The target was ADP-ribose pyrophosphatase from Bacteroidota.

Target sequence: MSYTYKYPRPAVTADMIVLADKSEPKILLIQRRDEPFKGCWAFPGGFMDMDETTEQCAIRELKEETGLEVGEVKQVGAYSSVDRDPRGRTITVAYVAHIPQALPVMGLDDAAEAKWWPIDALPPLAFDHAQILQDALKG

Starting minibinder sequence: GIEEALKLLEELIELAKERKPSETARAKNALYDLLKSDKELRKKMAKLFKERSDAAAEAFERYGFGLGFNIFLEELSKGKFSSASEAFEAAAQ

In silico complex, binder last:
């Protein structure tokens, strides 16, 4: 179904930060296979569907992209810098979940690679995900 | 070495002005590859980054090189510095 709007509006995405193992914290990231930011790593996430909340979107995208399911999540914040997403005008709402240990994951969507990374040894991150992660770690 | 790292940082500043996300991602990955196997270069780059960004300095201190590195490069990509001399003048000494 296509939509036509009288006024321009941004797309909304949601991102899911999963942190495991309090003693040696690790974060779940997926490697981007396509532009923009091909080869950089990003939180699991994607565009919100018209019939879900951003929280539901974050949880759904996590499961779709990695197979991992989480229960309770906490909102980190909304990020709306004008140029944050070169695909178009987007606002993302980021969520964080803490789990006891890094569970096995597999990239399930279109050849996306999923991997746990130590917080102190991160790969290059896509978009504004470094700032979002720093905010999540402070909170 | 340091010369290659500074060249990549200059490229990132120019790419931010041109808004080229593919080339930005390539340069970030190239710089990451250069730094991941060179502990002394990482120390020099960390010092450079900490001196020029409070956010990166906090990330380096609390969360390590990876987040500090990413915070600084993200700020470059957003146009924090308008030229390499503004960003890295002290590093030439």
């Amino acid at each position: 179904m296509s939509y036509t709007y009288k006024y321009p509006r941004p797309a909304v995405t949601a991102d899911m930060i999963v942190l495991a193992d309090k003693s040696e914290p690790k974060i779940l990231l997926i490697q981007r296979r396509d532009e923009p930011f091909k080869g950089c790593w990003a939180f699991p996430g994607g565009f919100m569907d018209m019939d879900e909340t951003t929280e539901q979107c974050a949880i759904r995208e996590l499961k779709e992209e990695t197979g991992l399911e989480v229960g309770e999540v906490k909102q980190v914040g909304a990020y709306s810098s004008v140029d944050r997403d070169p695909r178009g005008r987007t606002i993302t709402v980021a969520y964080v979940a803490h789990i006891p240990q890094a569970l096995p994951v597999m990239g399930l969507d279109d050849a996306a690679e999923a991997k746990w990374w130590p917080i102190d040894a991160l790969p290059p991150l896509a978009f504004d995900h470094a700032q979002i992660l720093q905010d999540a770690l402070k909170g | 070495g340091i010369e290659e790292a500074l060249k990549l940082l200059e490229e990132l500043i120019e790419l931010a002005k041109e808004r080229k996300p593919s080339e930005t991602a390539r340069a970030k990955n190239a710089l990451y590859d250069l730094l991941k196997s060179d502990k002394e270069l990482r120390k020099k780059m960390a010092k450079l980054f900490k001196e020029r960004s409070d956010a990166a300095a906090e990330a380096f201190e609390r969360y390590g090189f990876g987040l500090g590195f990413n915070i600084f490069l993200e700020e470059l990509s957003k146009g924090k510095f308008s030229s390499a001399s503004e960003a890295f003048e002290a590093a030439a000494q």

All structures and binding effects described here were computed, not measured, and would need experiments to confirm them.

## Trial 1: I71Q

Each trial edited the parent, the best design so far, which at first was the starting sequence. Ile71, in binder helix 5, rested against the target's Ala130 and Gln134. The I71Q variant was predicted to bind far more weakly than the parent and was dropped. Gln71 hydrogen-bonded to the target backbone at Gln131 but gave up the isoleucine's packing. Nonpolar cover on this target helix was probably worth more than the new bond.

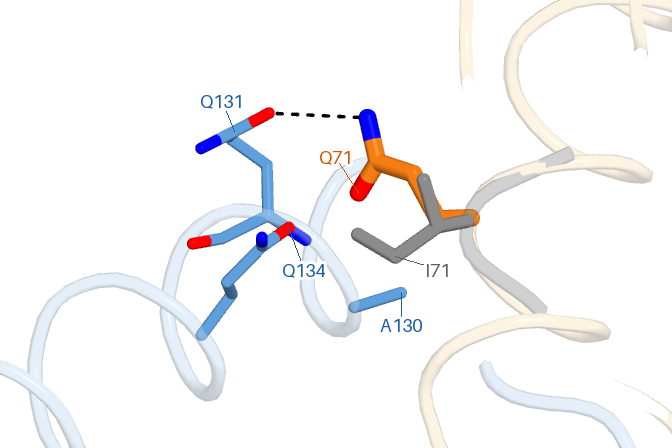
I71Q beside target Ala130, Gln131 and Gln134, with the old side chain gray, the new one orange and target residues blue. Each close-up shows one of several predicted models, with close polar atoms joined by dashes; some don't hold up in repeat predictions, and the text doesn't count them.

## Trial 2: E74S

Binder Glu74, also in helix 5, lay against target Asp128 and Ala130 and hydrogen-bonded to the backbone of His129, Ala130 and Gln131. With E74S, the modelled complex seemed more loosely bound, and the parent stayed. Ser74 made no lasting contact. A carboxylate suits the free backbone NH groups at the start of a helix, and serine was probably too short to reach them.

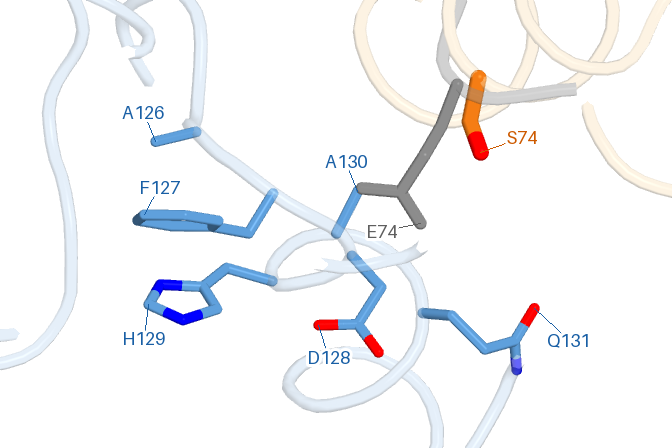
E74S beside the target stretch from Ala126 to Gln131.

## Trial 3: N70D

Asn70, in binder helix 5, hydrogen-bonded to the backbone of a target loop at Pro123 and Leu125, while touching Pro124 and Leu125. Variant N70D showed a large loss in predicted affinity and was discarded. It could not be placed on the target with confidence, so any explanation rested on chemistry. Aspartate has nearly the shape of asparagine, but it cannot donate hydrogen bonds, and its charge would probably repel backbone carbonyls.

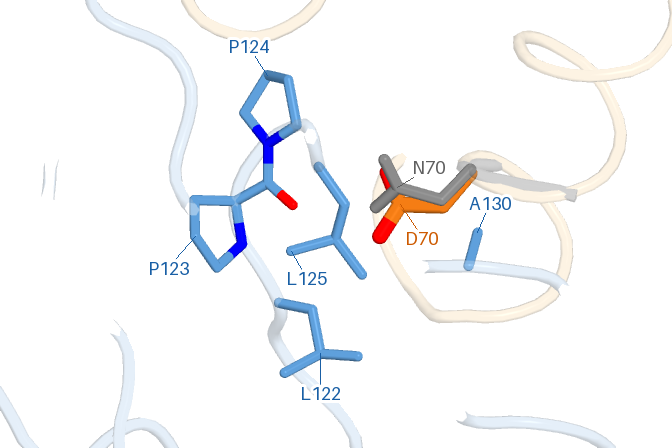
N70D with target Leu122, Pro123, Pro124, Leu125 and Ala130.

## Trial 4: Y32F and I71Q

Tyr32, in binder helix 2, lay on target Pro123 and Pro124, while binder Ile71 covered target Ala130 and Gln134. The variant combining Y32F and I71Q was expected to bind much more weakly than the parent, and neither edit was kept. Phe32 retained both prolines and added target Trp117. Gln71 hydrogen-bonded to target Gln131 and Gln134 but no longer covered Ala130. Since I71Q alone had been very costly, it could explain the loss, leaving the effect of Y32F unknown.

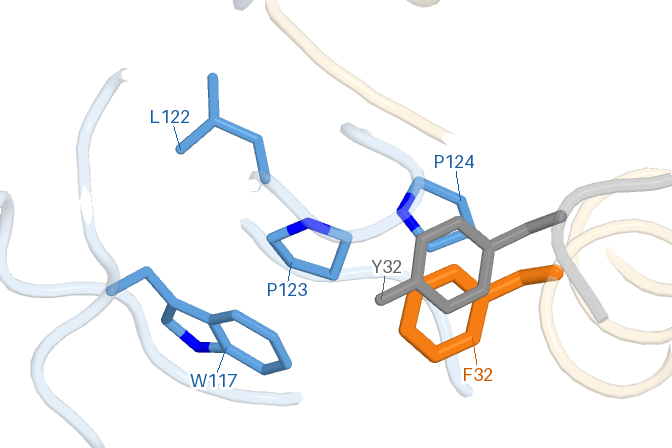
Y32F among target Trp117, Leu122, Pro123 and Pro124.

## Trial 5: P21V and S22D

In binder helix 2, Pro21 touched target Pro86, and Ser22 hydrogen-bonded to target Glu35. With P21V and S22D, the modelled complex seemed more tightly bound, and this variant became the parent. Val21 reached target Phe37 as well as Pro86. Asp22 sat against Glu35, bringing like charges together. The added hydrophobic packing may have outweighed that repulsion, but neither edit was tested alone.

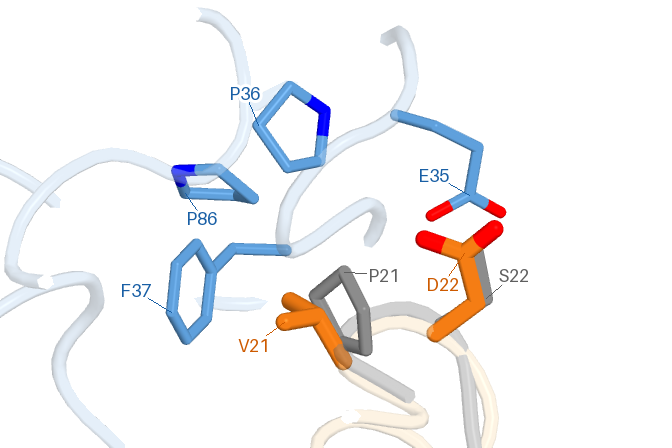
P21V and S22D near target Glu35, Pro36, Phe37 and Pro86.

## Trial 6: N29D

Asn29, in binder helix 2, leaned on target Pro124. Variant N29D showed a large loss in computed affinity and was set aside. Asp29 only grazed the proline, although binder Asp22 gained contact with target Pro36 and a hydrogen bond to the backbone of Phe37. A charged group is costly to remove from water, and this largely nonpolar spot probably offered little in return.

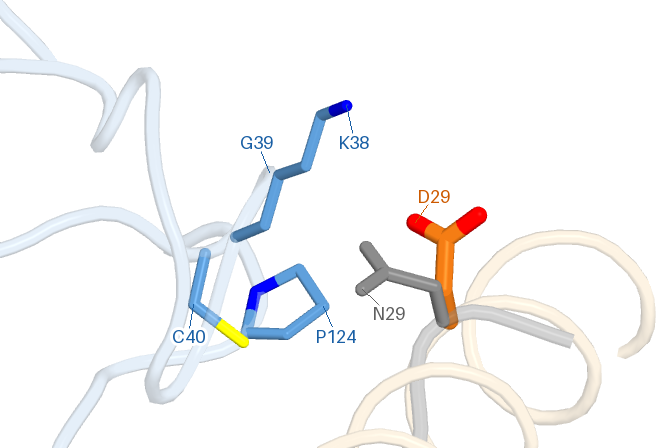
N29D near target Lys38, Gly39, Cys40 and Pro124.

## Trial 7: R62W and L67R

Arg62, in binder helix 4, hardly reached target Lys138, whereas Leu67, in helix 5, nestled among target Leu122, Ala130, Leu133 and Gln134. The variant with R62W and L67R was predicted to bind far more weakly than the parent, which was retained. No reliable bound arrangement emerged. Forcing a charged arginine into the leucine's hydrophobic site was the likelier cause, although the bulky tryptophan could have contributed.

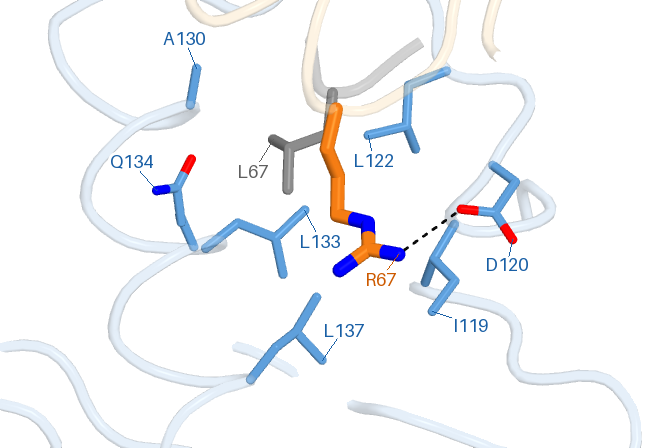
L67R amid target Leu122, Ala130, Leu133, Gln134 and Leu137.

## Trial 8: K28V

Lys28, in binder helix 2, hydrogen-bonded to the backbone of target Leu125. With K28V, the computed complex seemed more loosely bound, so lysine stayed. Val28 touched target Pro124, but the hydrogen bond was gone. The position apparently benefited from a long side chain ending in a donor, and valine's modest helix propensity may have added to the cost.

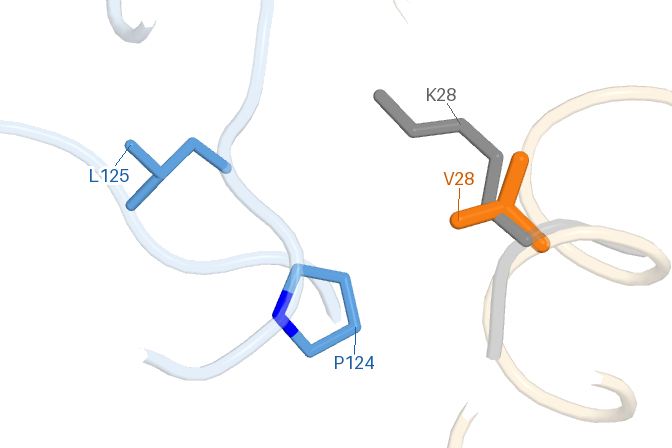
K28V next to target Pro124 and Leu125.

## Trial 9: N29L

Binder Asn29, which rested on target Pro124, was now changed to leucine. Variant N29L showed a gain in predicted affinity and became the parent. Leu29 kept the proline contact and extended to target Gly39 and Cys40, bridging two segments far apart in sequence. Together with the aspartate result, this suggested that the site preferred a nonpolar side chain large enough to span it.

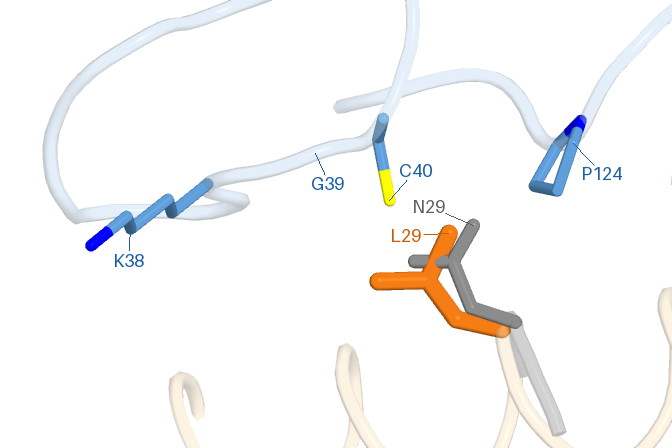
N29L with target Lys38, Gly39, Cys40 and Pro124.

## Trial 10: N70F and E74Y

Binder Asn70 held the target backbone at Pro123 and Leu125, and binder Glu74 held it from His129 to Gln131. The variant with N70F and E74Y was expected to bind much more weakly than the parent and was rejected. Phe70 touched target Leu122, and Tyr74 target Asp128 and Gln131, but neither bonded to the backbone. Binder helix 4 also lost its polar links from Ala55, Glu58 and Tyr63 to target Gln134, Lys138 and Leu137, respectively. The rings may have shifted the binder as well as removing its anchors.

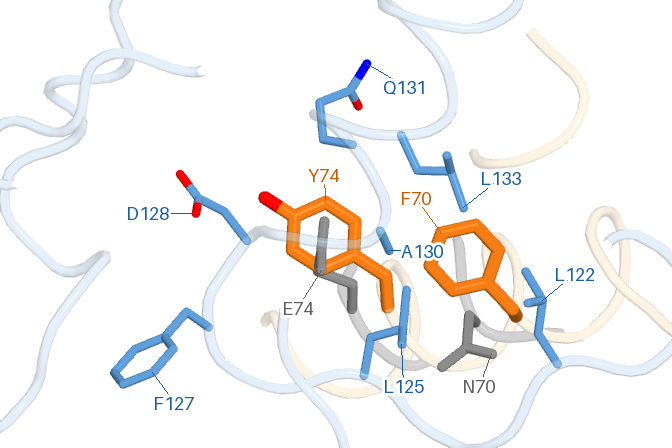
N70F and E74Y near target Leu122, Leu125, Asp128, Ala130 and Gln131.

## Trial 11: R19K

Arg19, in a binder loop, formed a salt bridge with target Asp83. With R19K, the modelled complex seemed about as tightly bound, and the parent was left unchanged. Lys19 kept the positive charge but scarcely met Asp83. The bridge therefore seemed to contribute little, as is common where water competes for both charges.

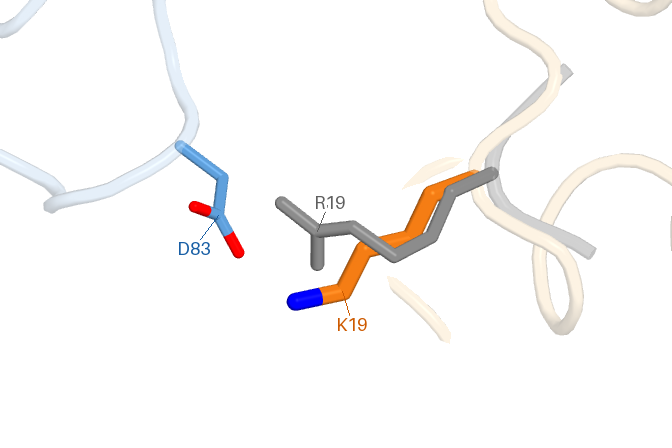
R19K opposite target Asp83.

## Trial 12: E58Y and Y63H

In binder helix 4, Glu58 lay against target Lys138 in a salt bridge, while Tyr63 touched target Leu137 and hydrogen-bonded to its backbone. The variant with E58Y and Y63H showed a loss in computed affinity and was dropped. Tyr58 found no stable partner, and His63 merely brushed target Asp120. Binder Phe65 and Ile71 gained contacts with target Pro124 and Gln131, respectively, but binder Lys28 lost its packing against Pro124, and Ala55 its bond to target Gln134. Helix 4 had probably lost its hold, through either edit or both.

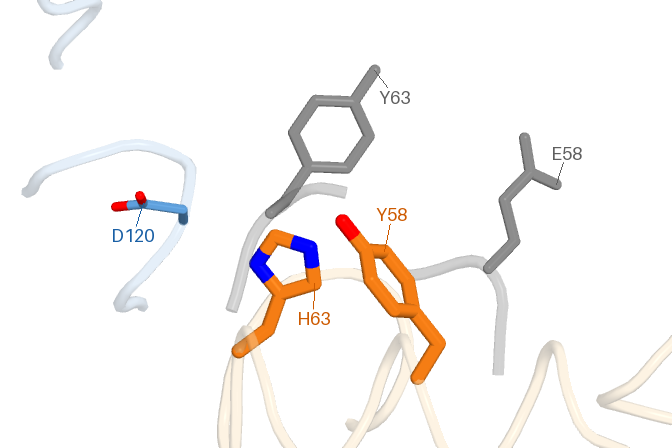
E58Y and Y63H with target Asp120, the old binder superimposed on the new pose.

## Trial 13: Y32H

Binder Tyr32 spread its ring over target Pro123 and Pro124. The Y32H variant was predicted to bind far more weakly than the parent, so tyrosine remained. His32 touched only Pro124, and binder Tyr63 lost its hydrogen bond to the backbone of target Leu137. Aromatic rings pack well against proline, and the smaller histidine covered less. The size of the loss in this parent may also have reflected the change at Tyr63.

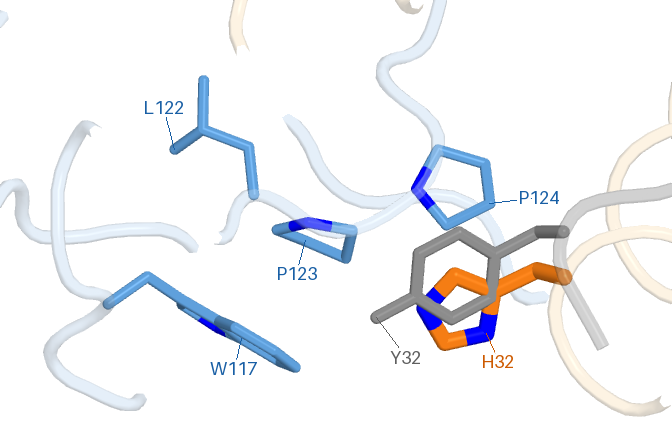
Y32H beside target Trp117, Leu122, Pro123 and Pro124.

## Trial 14: D22K and A55T

Binder Asp22 sat against the like-charged target Glu35, and Ala55, in binder helix 4, used its own backbone to hydrogen-bond to target Gln134. With D22K and A55T, the computed complex seemed about as tightly bound, and neither edit was adopted. Lys22 touched Glu35 without forming a salt bridge, Thr55 kept the backbone bond, and binder Ile71 gained contact with target Gln131. Charge at position 22 seemed to matter little, unless the two edits offset each other.

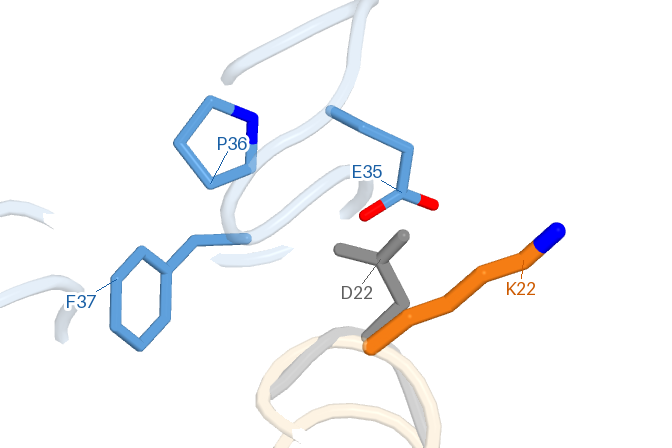
D22K near target Glu35, Pro36 and Phe37.

## Trial 15: N70T

Binder Asn70, hydrogen-bonded to the target backbone at Pro123 and Leu125, was exchanged for another neutral polar residue. Variant N70T showed a large loss in predicted affinity and was discarded. Thr70 only skimmed that loop and target Ala130. The salt bridge from binder Arg19 to target Asp83 disappeared, as did the packing of binder Lys28 and Leu67 against target Pro124 and Ala130, respectively. Polarity alone was apparently insufficient without the reach and geometry of the amide.

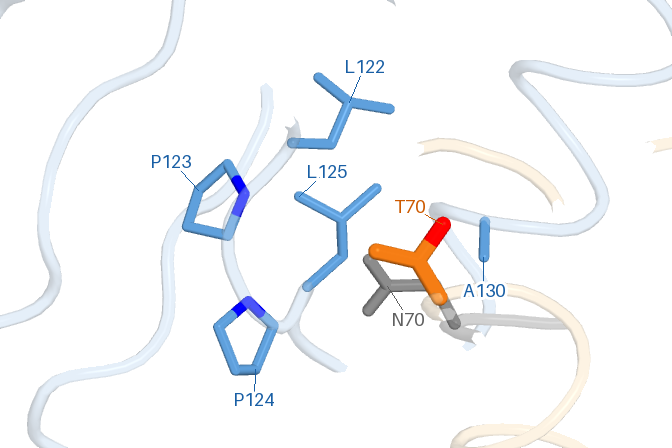
N70T alongside target Leu122 through Leu125 and Ala130.

## Trial 16: L29K

Binder Leu29 spanned target Gly39, Cys40 and Pro124. The L29K variant was expected to bind more weakly than the parent, and leucine was kept. Lys29 still touched Gly39 and Pro124 but missed Cys40. Its hydrocarbon stem probably replaced part of the leucine's packing, while its charged tip suited the patch less well.

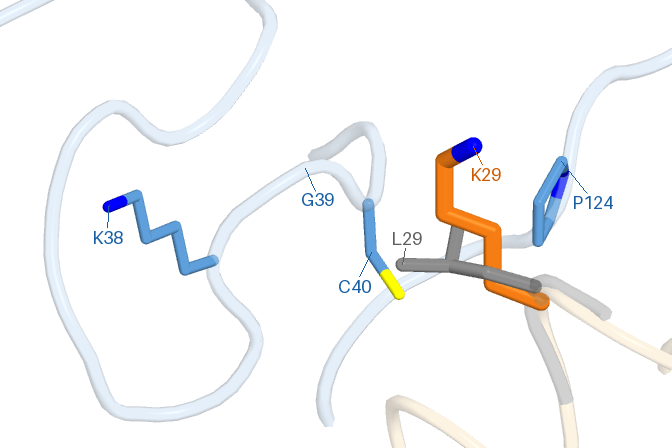
L29K among target Lys38, Gly39, Cys40 and Pro124.

## Trial 17: A55Q

Binder Ala55 engaged target Gln134 only through a backbone hydrogen bond. With A55Q, the modelled complex seemed more tightly bound, and the variant became the parent. Gln55 hydrogen-bonded to both Gln131 and Gln134 on the target helix, although binder Leu67 lost contact with target Leu133. Glutamine's length and its ability to donate and accept hydrogen bonds probably let it engage a partner that alanine and threonine had not reached.

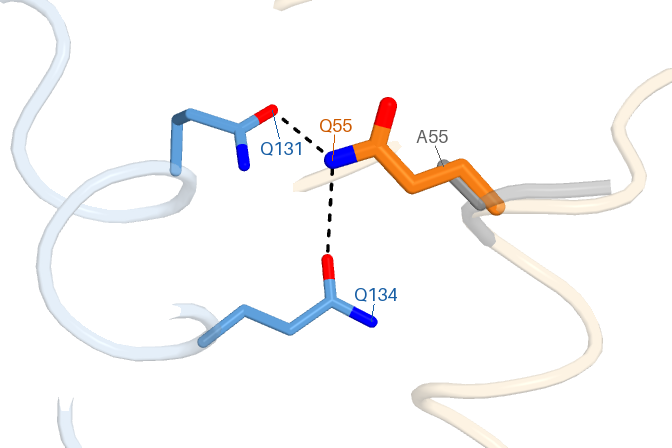
A55Q facing target Gln131 and Gln134.

## Trial 18: L67I and N70H

Binder Leu67 sat against target Leu122, Ala130 and Gln134, and binder Asn70 bonded to the target backbone at Pro123 and Leu125. The variant with L67I and N70H showed a large loss in computed affinity and was set aside. Its position on the target was too uncertain to reveal contacts. Histidine may have fitted the loop poorly, in line with the other replacements of Asn70, but isoleucine's different branching could also have hurt.

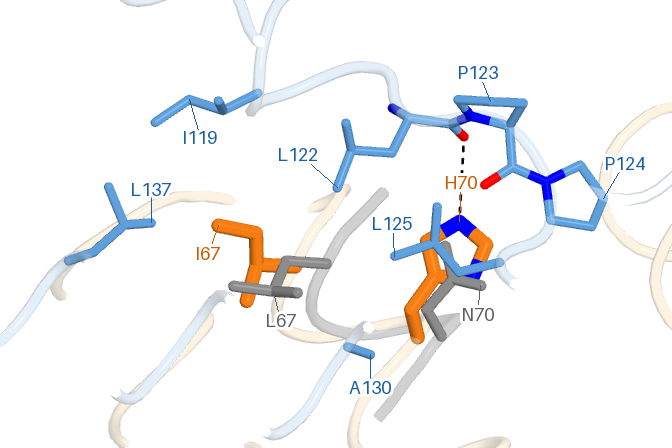
L67I and N70H near target Leu122 through Leu125, Ala130 and Leu137.

## Trial 19: T24A and Y32H

In binder helix 2, Thr24 had no persistent target contact, and Tyr32 covered target Pro123 and Pro124. The variant with T24A and Y32H was predicted to bind on par with the parent, which stayed in place. Ala24 likewise found no steady partner, and His32 again touched only Pro124. These contacts did not explain why Y32H, so costly in trial 13, was tolerated here. Alanine may have stabilized the helix, or the newly inherited Gln55 may have compensated.

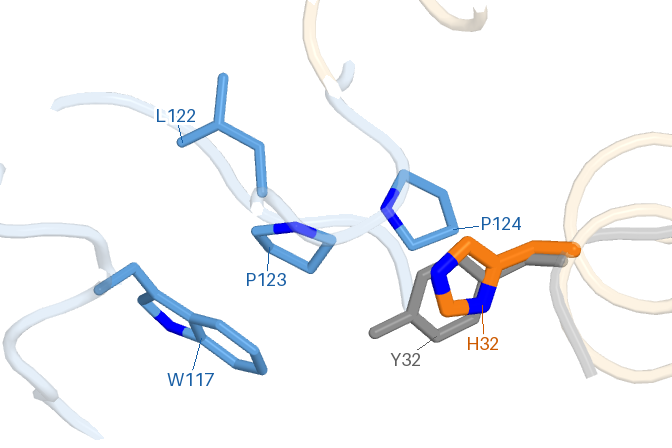
Y32H with target Trp117, Leu122, Pro123 and Pro124.

## The final design and the target's preferences

The best design came from trial 17 and carried P21V, S22D, N29L and A55Q. It was predicted to bind far more strongly than the starting design, with a confidently modelled interface.

Final sequence: GIEEALKLLEELIELAKERKVDETARAKLALYDLLKSDKELRKKMAKLFKERSDQAAEAFERYGFGLGFNIFLEELSKGKFSSASEAFEAAAQ

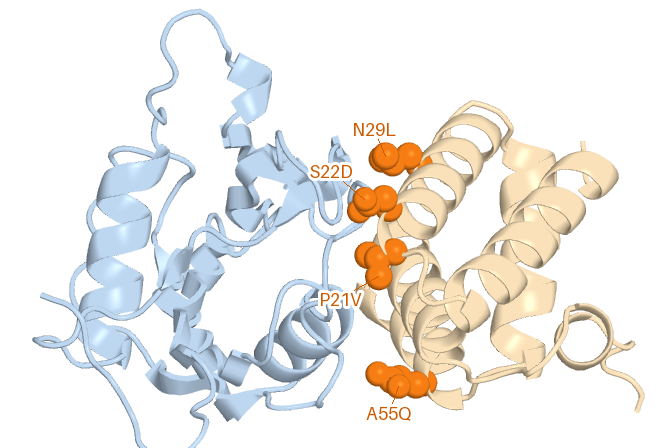
The whole final complex, with the target pale blue, the binder pale orange and the side chains that differ from the start as orange spheres.

The predictions favored a binder that combined hydrogen bonds to the target's backbone with nonpolar packing beside them. On the binder, that meant asparagine at 70 for target Pro123 and Leu125, glutamate at 74 for the helix start at His129 to Gln131, and lysine at 28 for Leu125. Binder Leu67 and Ile71 supplied aliphatic cover around target Ala130 and Gln134.

Around this core, the predictions favored leucine at binder position 29, bridging target Gly39, Cys40 and Pro124, and glutamine at 55, reaching target Gln131 and Gln134. Tyrosine was the safer choice at 32, although histidine was tolerated in one setting. Binder Val21 with Asp22, and Glu58 with Tyr63, were supported only as pairs, while the salt bridge from position 19 and the charge at 22 seemed less important.

The predictions disfavored every tested replacement of binder Asn70, a short side chain at 28 or 74, glutamine at 71, and charge at 29 or, less certainly, 67. New packing did not make up for lost hydrogen bonds to the target's backbone, and the favored edits extended the interface while leaving the bonds from Lys28, Asn70 and Glu74 intact.